Tuning a nanobody against an enterobacterial DNA repair protein

The most distinctive residue of this site is a phenylalanine on one of the target's strands, where all three CDR loops of the starting nanobody meet. The target is a DNA repair protein from Enterobacterales, possibly just one domain of it. Every structure and binding effect here comes from a prediction model's assessment of the interface, and none is measured.

Target: MAFPSPARDFVAAPLSIDSLCNIYSPTVYLFRATHSSRLEAIKHGAVLVIDRALTPRDGSIIAAALNGEFQIVRYRTIPRVHLEKLDHPEQRLALTDEEIADNGAGICFGVVTHILNETAPLEQ

Starting nanobody: QVQLQESGGGLVAAGGSLRLSCAASGNLDRLILAGWYRQAPGKERELVASIFNHRRTRYADSVKGRFTISRDNAKNTVYLAMASLKPEDTAVYYCAADFPYSLEGLVFFFEFDMYWGQGTQVTVSS

Structure prediction before any mutation:
Amino acid sequence: MAFPSPARDFVAAPLSIDSLCNIYSPTVYLFRATHSSRLEAIKHGAVLVIDRALTPRDGSIIAAALNGEFQIVRYRTIPRVHLEKLDHPEQRLALTDEEIADNGAGICFGVVTHILNETAPLEQ
Amino acid sequence: QVQLQESGGGLVAAGGSLRLSCAASGNLDRLILAGWYRQAPGKERELVASIFNHRRTRYADSVKGRFTISRDNAKNTVYLAMASLKPEDTAVYYCAADFPYSLEGLVFFFEFDMYWGQGTQVTVSS
Repeated sequence: MAFPSPARDFVAAPLSIDSLCNIYSPTVYLFRATHSSRLEAIKHGAVLVIDRALTPRDGSIIAAALNGEFQIVRYRTIPRVHLEKLDHPEQRLALTDEEIADNGAGICFGVVTHILNETAPLEQ
Repeated sequence: QVQLQESGGGLVAAGGSLRLSCAASGNLDRLILAGWYRQAPGKERELVASIFNHRRTRYADSVKGRFTISRDNAKNTVYLAMASLKPEDTAVYYCAADFPYSLEGLVFFFEFDMYWGQGTQVTVSS
């Protein structure tokens, strides 16, 4: 029976995209972007890593339930809680009084933590 | 794989009531975001009501106070209770929903394109 060697106790865990993005957490979801963002470098078809356990802070990119669909937007707290389109930060998205009262928590699905773009095809 | 089926449409007199149902079938983890949309002839499809996480609702201004969206988690079903109906509510009503799905039971994908039902006609006579 093989035993772990002492050298193994000093080796850092292997680096992987799965562990870096924490994808096996029950609060983490993968979304495929159907829309792009030039300013945030989100390509059409990118994989977005979204964590539902995180609370949005000023500047967070979030998935929000707006107008009957999920949209990827920027969360802002200054001057007051509001949402902005990613490529048009001057365009604020309207929130109801109820949504403002809880700082948007009731419409936030989760915070985008990672974006994975495919910049070159892996085959052919 | 996921299918949405609307029911409860029909002809009703102005001032009347109807209750639309949208049943989801397939291997689903849970219903997260659902909504009712309508399209009258010659008009664009518009959001009527949506519900997120069983609680957070939004309504079009034209139906606020008259329509109520709700859901039954055990049946994976979304409802639209319509009261005080007006002829301008005449349209085809569509259910739409966004569901997570499991990839090998460990990772969930959402696609931002919602699943759509086939629609149910609501006609309000004056």

Numbering runs sequentially along each chain, without an antibody scheme. That phenylalanine is target F70, covered by binder I32, L33, F52, D98, F110 and F112. Nearby, CDR3 runs alongside the strand carrying target Y29 and L30, while CDR2 arginines reach target E99 and D102. Changes always refer to the binder, and each round builds on the current lead, initially the starting nanobody.

Round 1. The predicted outcome of L33E with F108M is a large loss of binding. In CDR1, L33 rests against target A65, G68, E69 and F70; in CDR3, F108 lies on target Y29. The variant has no reliable pose. A carboxylate would plausibly suit that greasy spot beside target E69 poorly, though methionine may share the blame. Both changes are dropped.

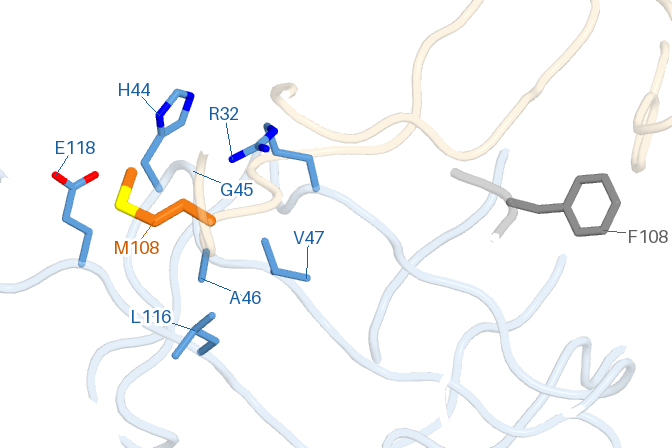
F108M laid onto the earlier pose near target R32, H44 and V47, with the old side chain gray, the new one orange and target residues blue. The close-ups each come from a single predicted structure, whose polar contacts are dashed; the text counts only contacts that most of the models share.

Round 2. The binder with L33F, S50Y and P100F is predicted to fall far short of the current lead. S50 in CDR2 only grazes target G68, and P100 in CDR3 sits on target Y29. Three added rings could crowd the interface, but without a trustworthy pose I can't single one out. None is kept.

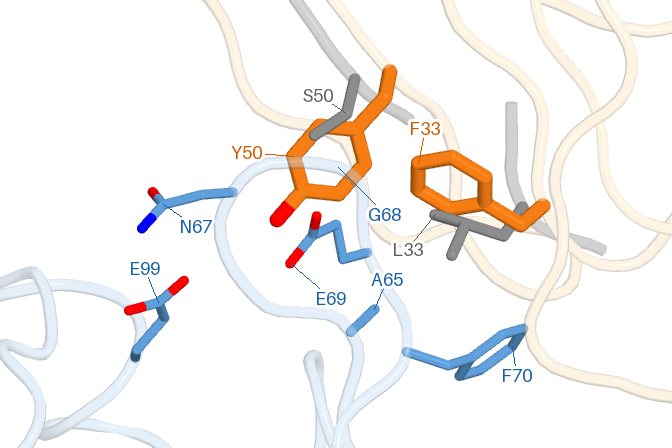
L33F and S50Y with target A65, G68, E69 and F70.

Round 3. L33V with F110N is expected to weaken binding severely. F110 in CDR3 contacts target Y29, F31, F70 and F109, and its backbone hydrogen-bonds to target L30 and R32. No dependable pose emerges, but small, polar asparagine probably cannot fill that aromatic cluster, and valine has less reach than leucine. The lead stands.

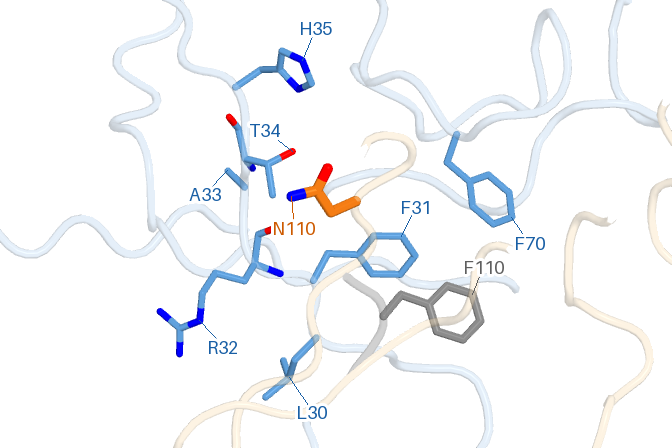
F110N laid onto the earlier pose near target L30, F31, R32 and F70.

Round 4. For F52Y, R56N and F112I, the model expects binding to hold. In CDR2, Y52 retains most of the phenylalanine's packing and hydrogen-bonds to the backbone of target C108, while N56 gives up the salt bridge to target D102. In CDR3, I112 leaves target F31, F70 and I72. Either those lost contacts matter little or the new bond offsets them. The lead is unchanged.

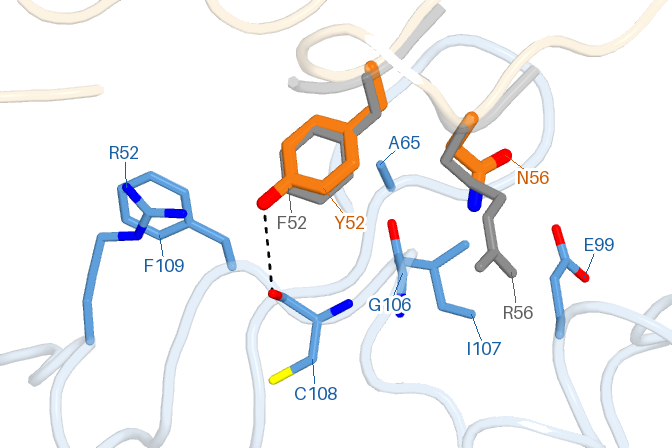
F52Y and R56N with target A65, E99, G106 and C108.

Round 5. The computed outcome of R58K with F108Y is a loss of binding. R58 in CDR2 forms a salt bridge with target E99 and hydrogen-bonds to target N67 and the A94 backbone. Lysine keeps the charge with fewer hydrogen-bonding options, and tyrosine only adds a hydroxyl. The pose is too uncertain to explain the loss, and both are discarded.

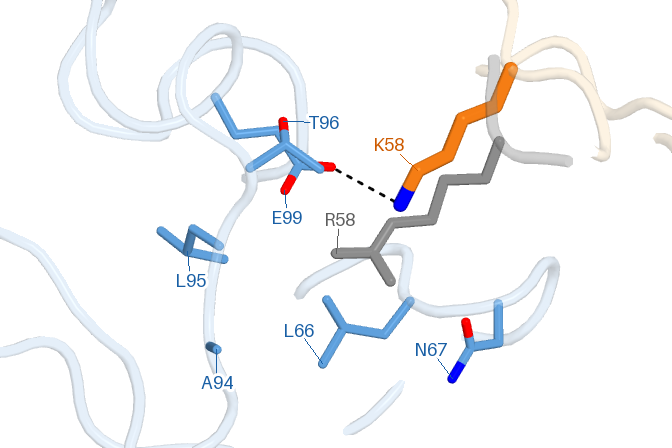
R58K with target N67, A94 and E99.

Round 6. The binder with L33I and L106M is predicted to underperform the current lead, and it has no convincing pose. Both changes stay hydrophobic, but isoleucine branches closer to the backbone, and methionine is more flexible than the CDR3 leucine resting on target Y24. Shape may matter at position 33, although I can't separate the two effects. Neither is kept.

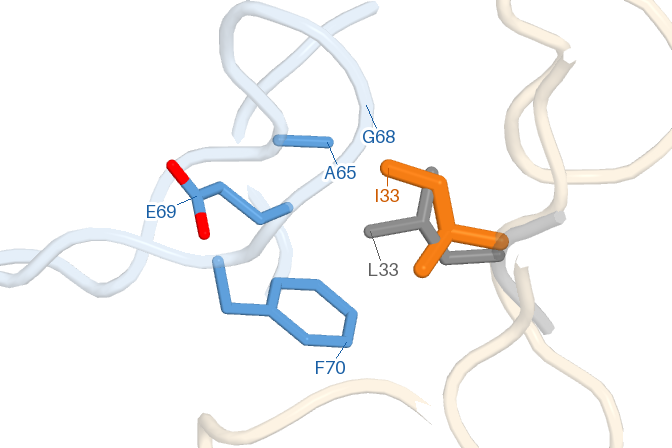
L33I with target A65, G68, E69 and F70.

Round 7. R30I with D113Q is expected to leave binding as is. Removing R30 from CDR1 costs a hydrogen bond to target Y29 but also takes a positive charge away from target R52, so the effects may cancel. In CDR3, D113 only brushes target T34, and glutamine makes no lasting contact. The lead stays.

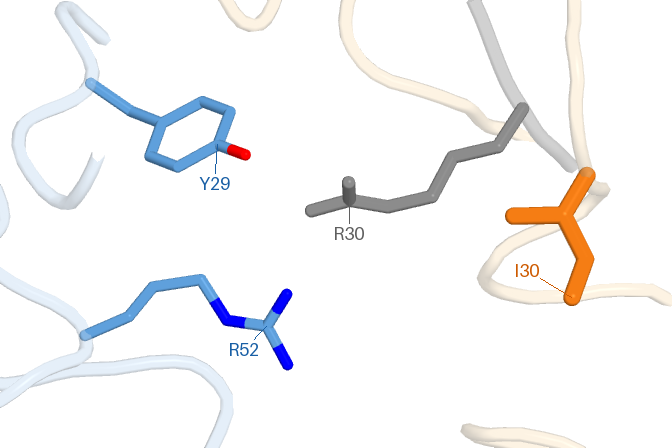
R30I with target Y29 and R52.

Round 8. For S50P, R56Y and F112T, the model expects binding to stay about level. P50 skims target G68 as serine does, and T112 trades the aromatic cluster for target T34. Y56 loses its hold on the target, but binder R55 picks up the salt bridge to target D102, perhaps compensating. A few hydrogen bonds elsewhere disappear. Nothing is carried forward.

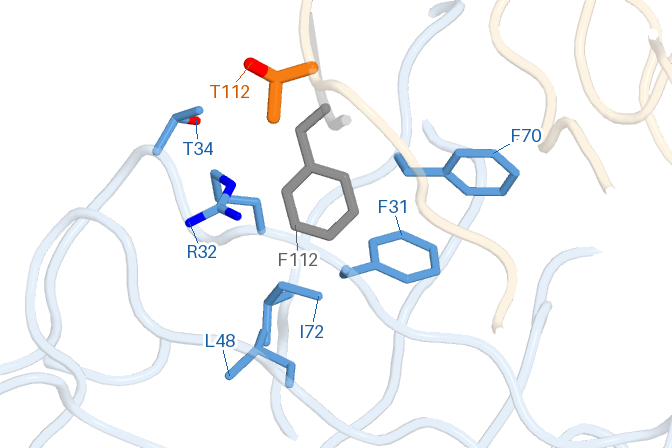
F112T with target F31, T34, F70 and I72.

Round 9. The predicted outcome of N53L with D98E is weaker binding. N53 in CDR2 lies just within reach of target R52, and D98 in CDR3 rests on target F70. Leucine offers an arginine no polar partner, and glutamate still presents a charge to a nonpolar ring. With no reliable pose, either could be responsible, and both are dropped.

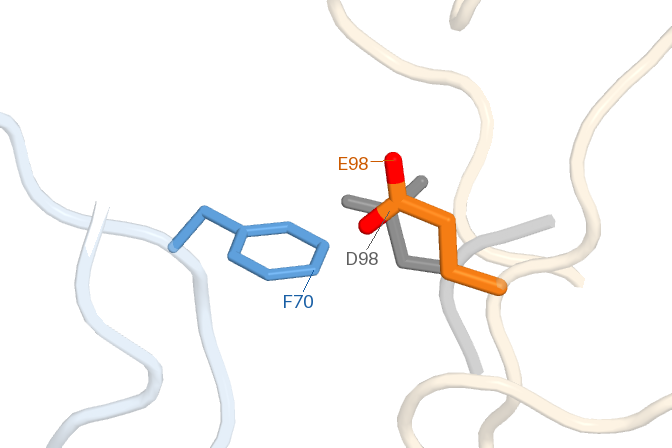
D98E with target F70.

Round 10. The binder with D98Y is predicted to outbind the current lead. Tyrosine keeps the contact with target F70, adds packing on target E69 and hydrogen-bonds to the backbone of target F70. As the only change, it gets the credit. A neutral ring with a hydrogen-bonding tip likely suits this spot better than an acid close to another acid. This becomes the lead.

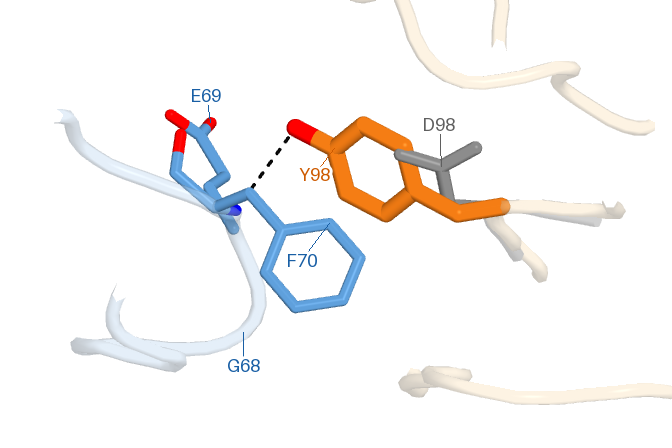
D98Y with target G68, E69 and F70.

Round 11. D29Y with P100A is expected to improve binding. Binder position 29, in CDR1, makes no steady contact before or after. A100 sits on target Y29 just as proline does, and binder F108 gains target P26. Removing proline may let CDR3 settle differently, but the contacts explain little. Both changes join the lead.

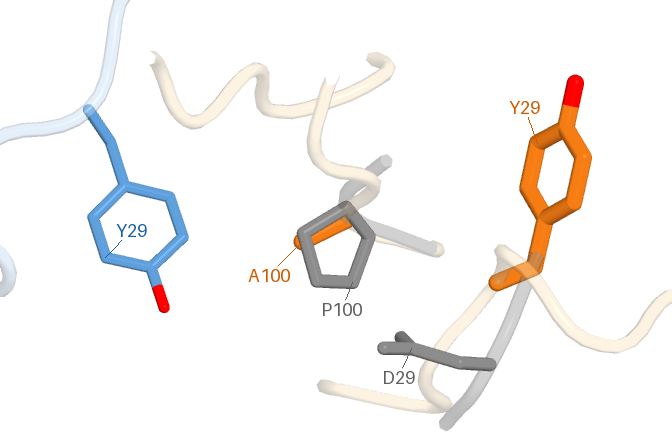
P100A and D29Y with target Y29.

Round 12. For S50N, R56K and F110Y, the model expects binding to fall sharply. N50 still only grazes target G68, and K56 keeps the bridge to target D102 while losing target E98 and E99. Y110 loses the packing on target F31, F70 and F109 and the backbone pairing with target L30. Since position 56 tolerates larger changes in rounds 4 and 8, I suspect the hydroxyl at 110 fits the nonpolar cluster poorly. All three are dropped.

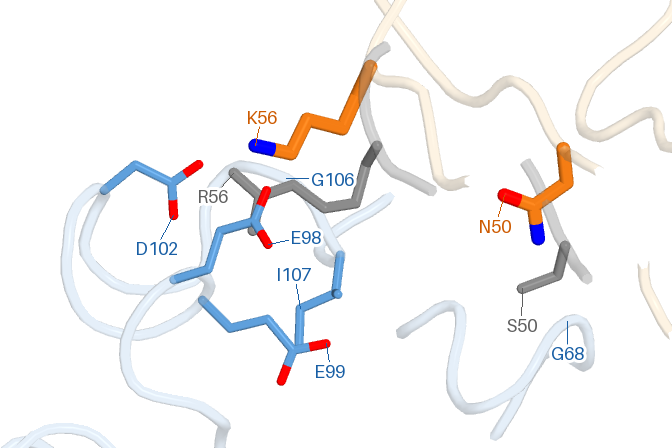
R56K and S50N with target G68, E99, D102 and G106.

Round 13. The predicted outcome of F108Y alone is no real change in binding. The ring stays on target Y29 and the backbone still pairs with target L30, though contact with target P26 goes. That tolerance points toward R58K as the problem in round 5, albeit in an older background. The lead keeps phenylalanine.

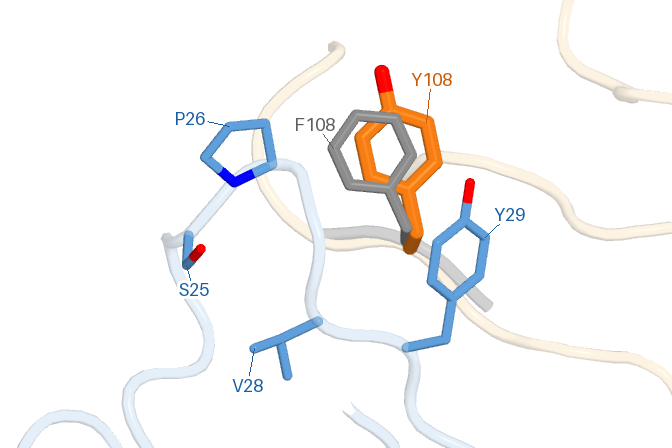
F108Y with target P26, V28 and Y29.

Round 14. The binder with Y98S and F110P is predicted to bind far more weakly than the current lead, and no credible pose is found. Both changes strip a ring from target F70. Proline also lacks the backbone NH used in strand pairing, which could undo the link to target L30. Neither is kept.

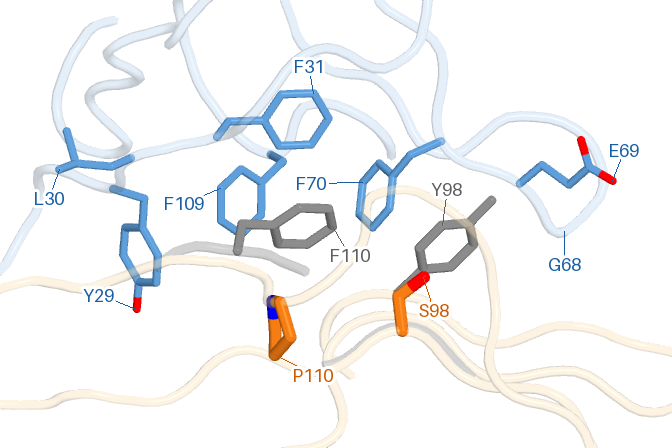
F110P and Y98S laid onto the earlier pose near target L30, F31, E69 and F70.

Round 15. N53D with E111D is expected to improve binding. Aspartate is about the size of asparagine, but its charge turns a glancing contact with target R52 into a salt bridge. Position 111 in CDR3 has no steady contact either way, so the bridge is the likelier cause. Both enter the lead.

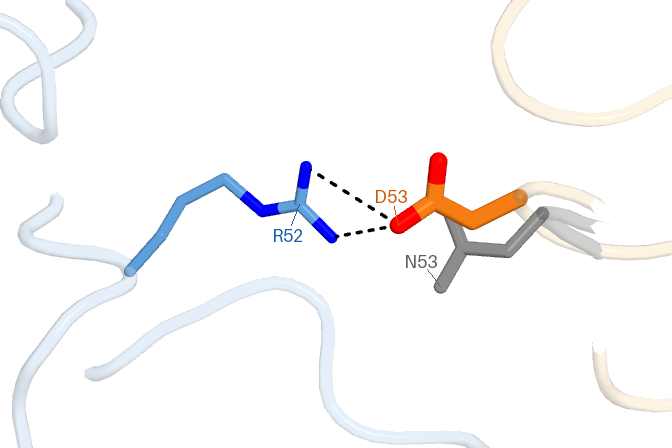
N53D with target R52.

Round 16. For H54D, V107L and F108Y, the model expects binding to rise. In CDR2, D54 adds a second salt bridge to target R52, where histidine has no steady contact. CDR3 seems to slide by one residue: L107 takes over target P26, Y29 and the backbone pairing with target L30, while Y108 packs on target L30. Binder R56 gains hydrogen bonds to the backbone of target A105 and C108, though it nears the like-charged target R52. Any of these could contribute, and all three changes are carried forward.

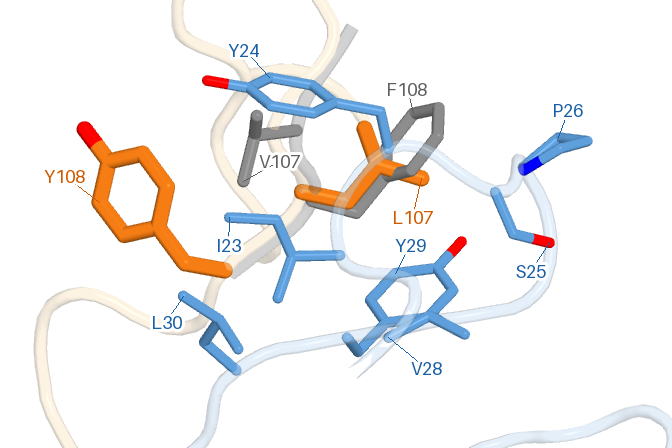
V107L and F108Y with target Y24, P26, Y29 and L30.

Round 17. The computed outcome of I32L with R58K is essentially unchanged binding. In CDR1, L32 keeps target Y29 and F109 but loses target F70. K58 bridges to target E99 alone, whereas arginine also reaches target D102. The backbone pairing with target L30 moves back to binder Y108. Lysine is tolerated here, so round 5 is no general rule against it. The lead stands.

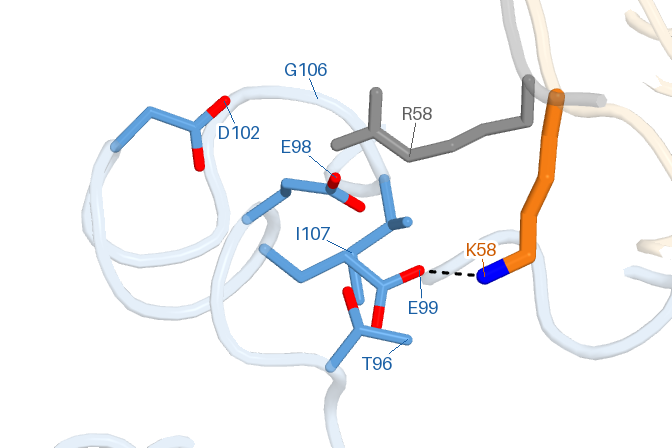
R58K with target E98, E99, D102 and G106.

Round 18. The binder with D54M and A100Y is predicted to trail the current lead by a wide margin. Methionine forfeits the salt bridge to target R52. Y100 still touches target Y29, but the pose shifts and binder R56 loses its hydrogen bonds to the target backbone. The missing charge, the added bulk or both may be at fault, and both changes are dropped.

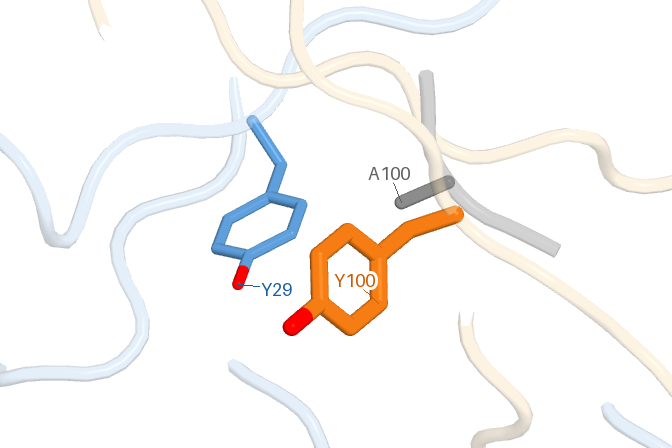
A100Y with target Y29.

The best design overall comes from round 16 and carries D29Y, N53D, H54D, D98Y, P100A, V107L, F108Y and E111D. It is predicted to bind far better than the start, with a confidently modelled interface.

Final nanobody: QVQLQESGGGLVAAGGSLRLSCAASGNLYRLILAGWYRQAPGKERELVASIFDDRRTRYADSVKGRFTISRDNAKNTVYLAMASLKPEDTAVYYCAAYFAYSLEGLLYFFDFDMYWGQGTQVTVSS

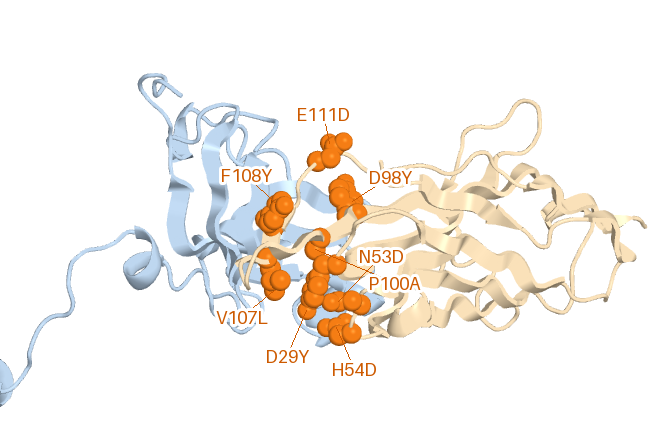
The whole final complex, with the target pale blue, the binder pale orange and the side chains that differ from the start as orange spheres.

So what does this target want? The predictions favor nonpolar cover around target F70 from binder I32, L33 and F52, plus a tyrosine at 98 that also hydrogen-bonds to the target backbone. They favor a hydrophobic CDR3 stretch paired with the backbone of target L30, placing a phenylalanine among target Y29, F31, F70 and F109. That is binder F110 at the start and binder F109 in the final model. At the edges, they favor acids at binder 53 and 54 facing target R52, and a positive residue at 58 facing target E99.

The predictions argue against replacing binder L33 or F110 and against a large ring at 100: every such variant is modelled as weaker, though each also carries other changes. Positions 56 and 112 look more forgiving.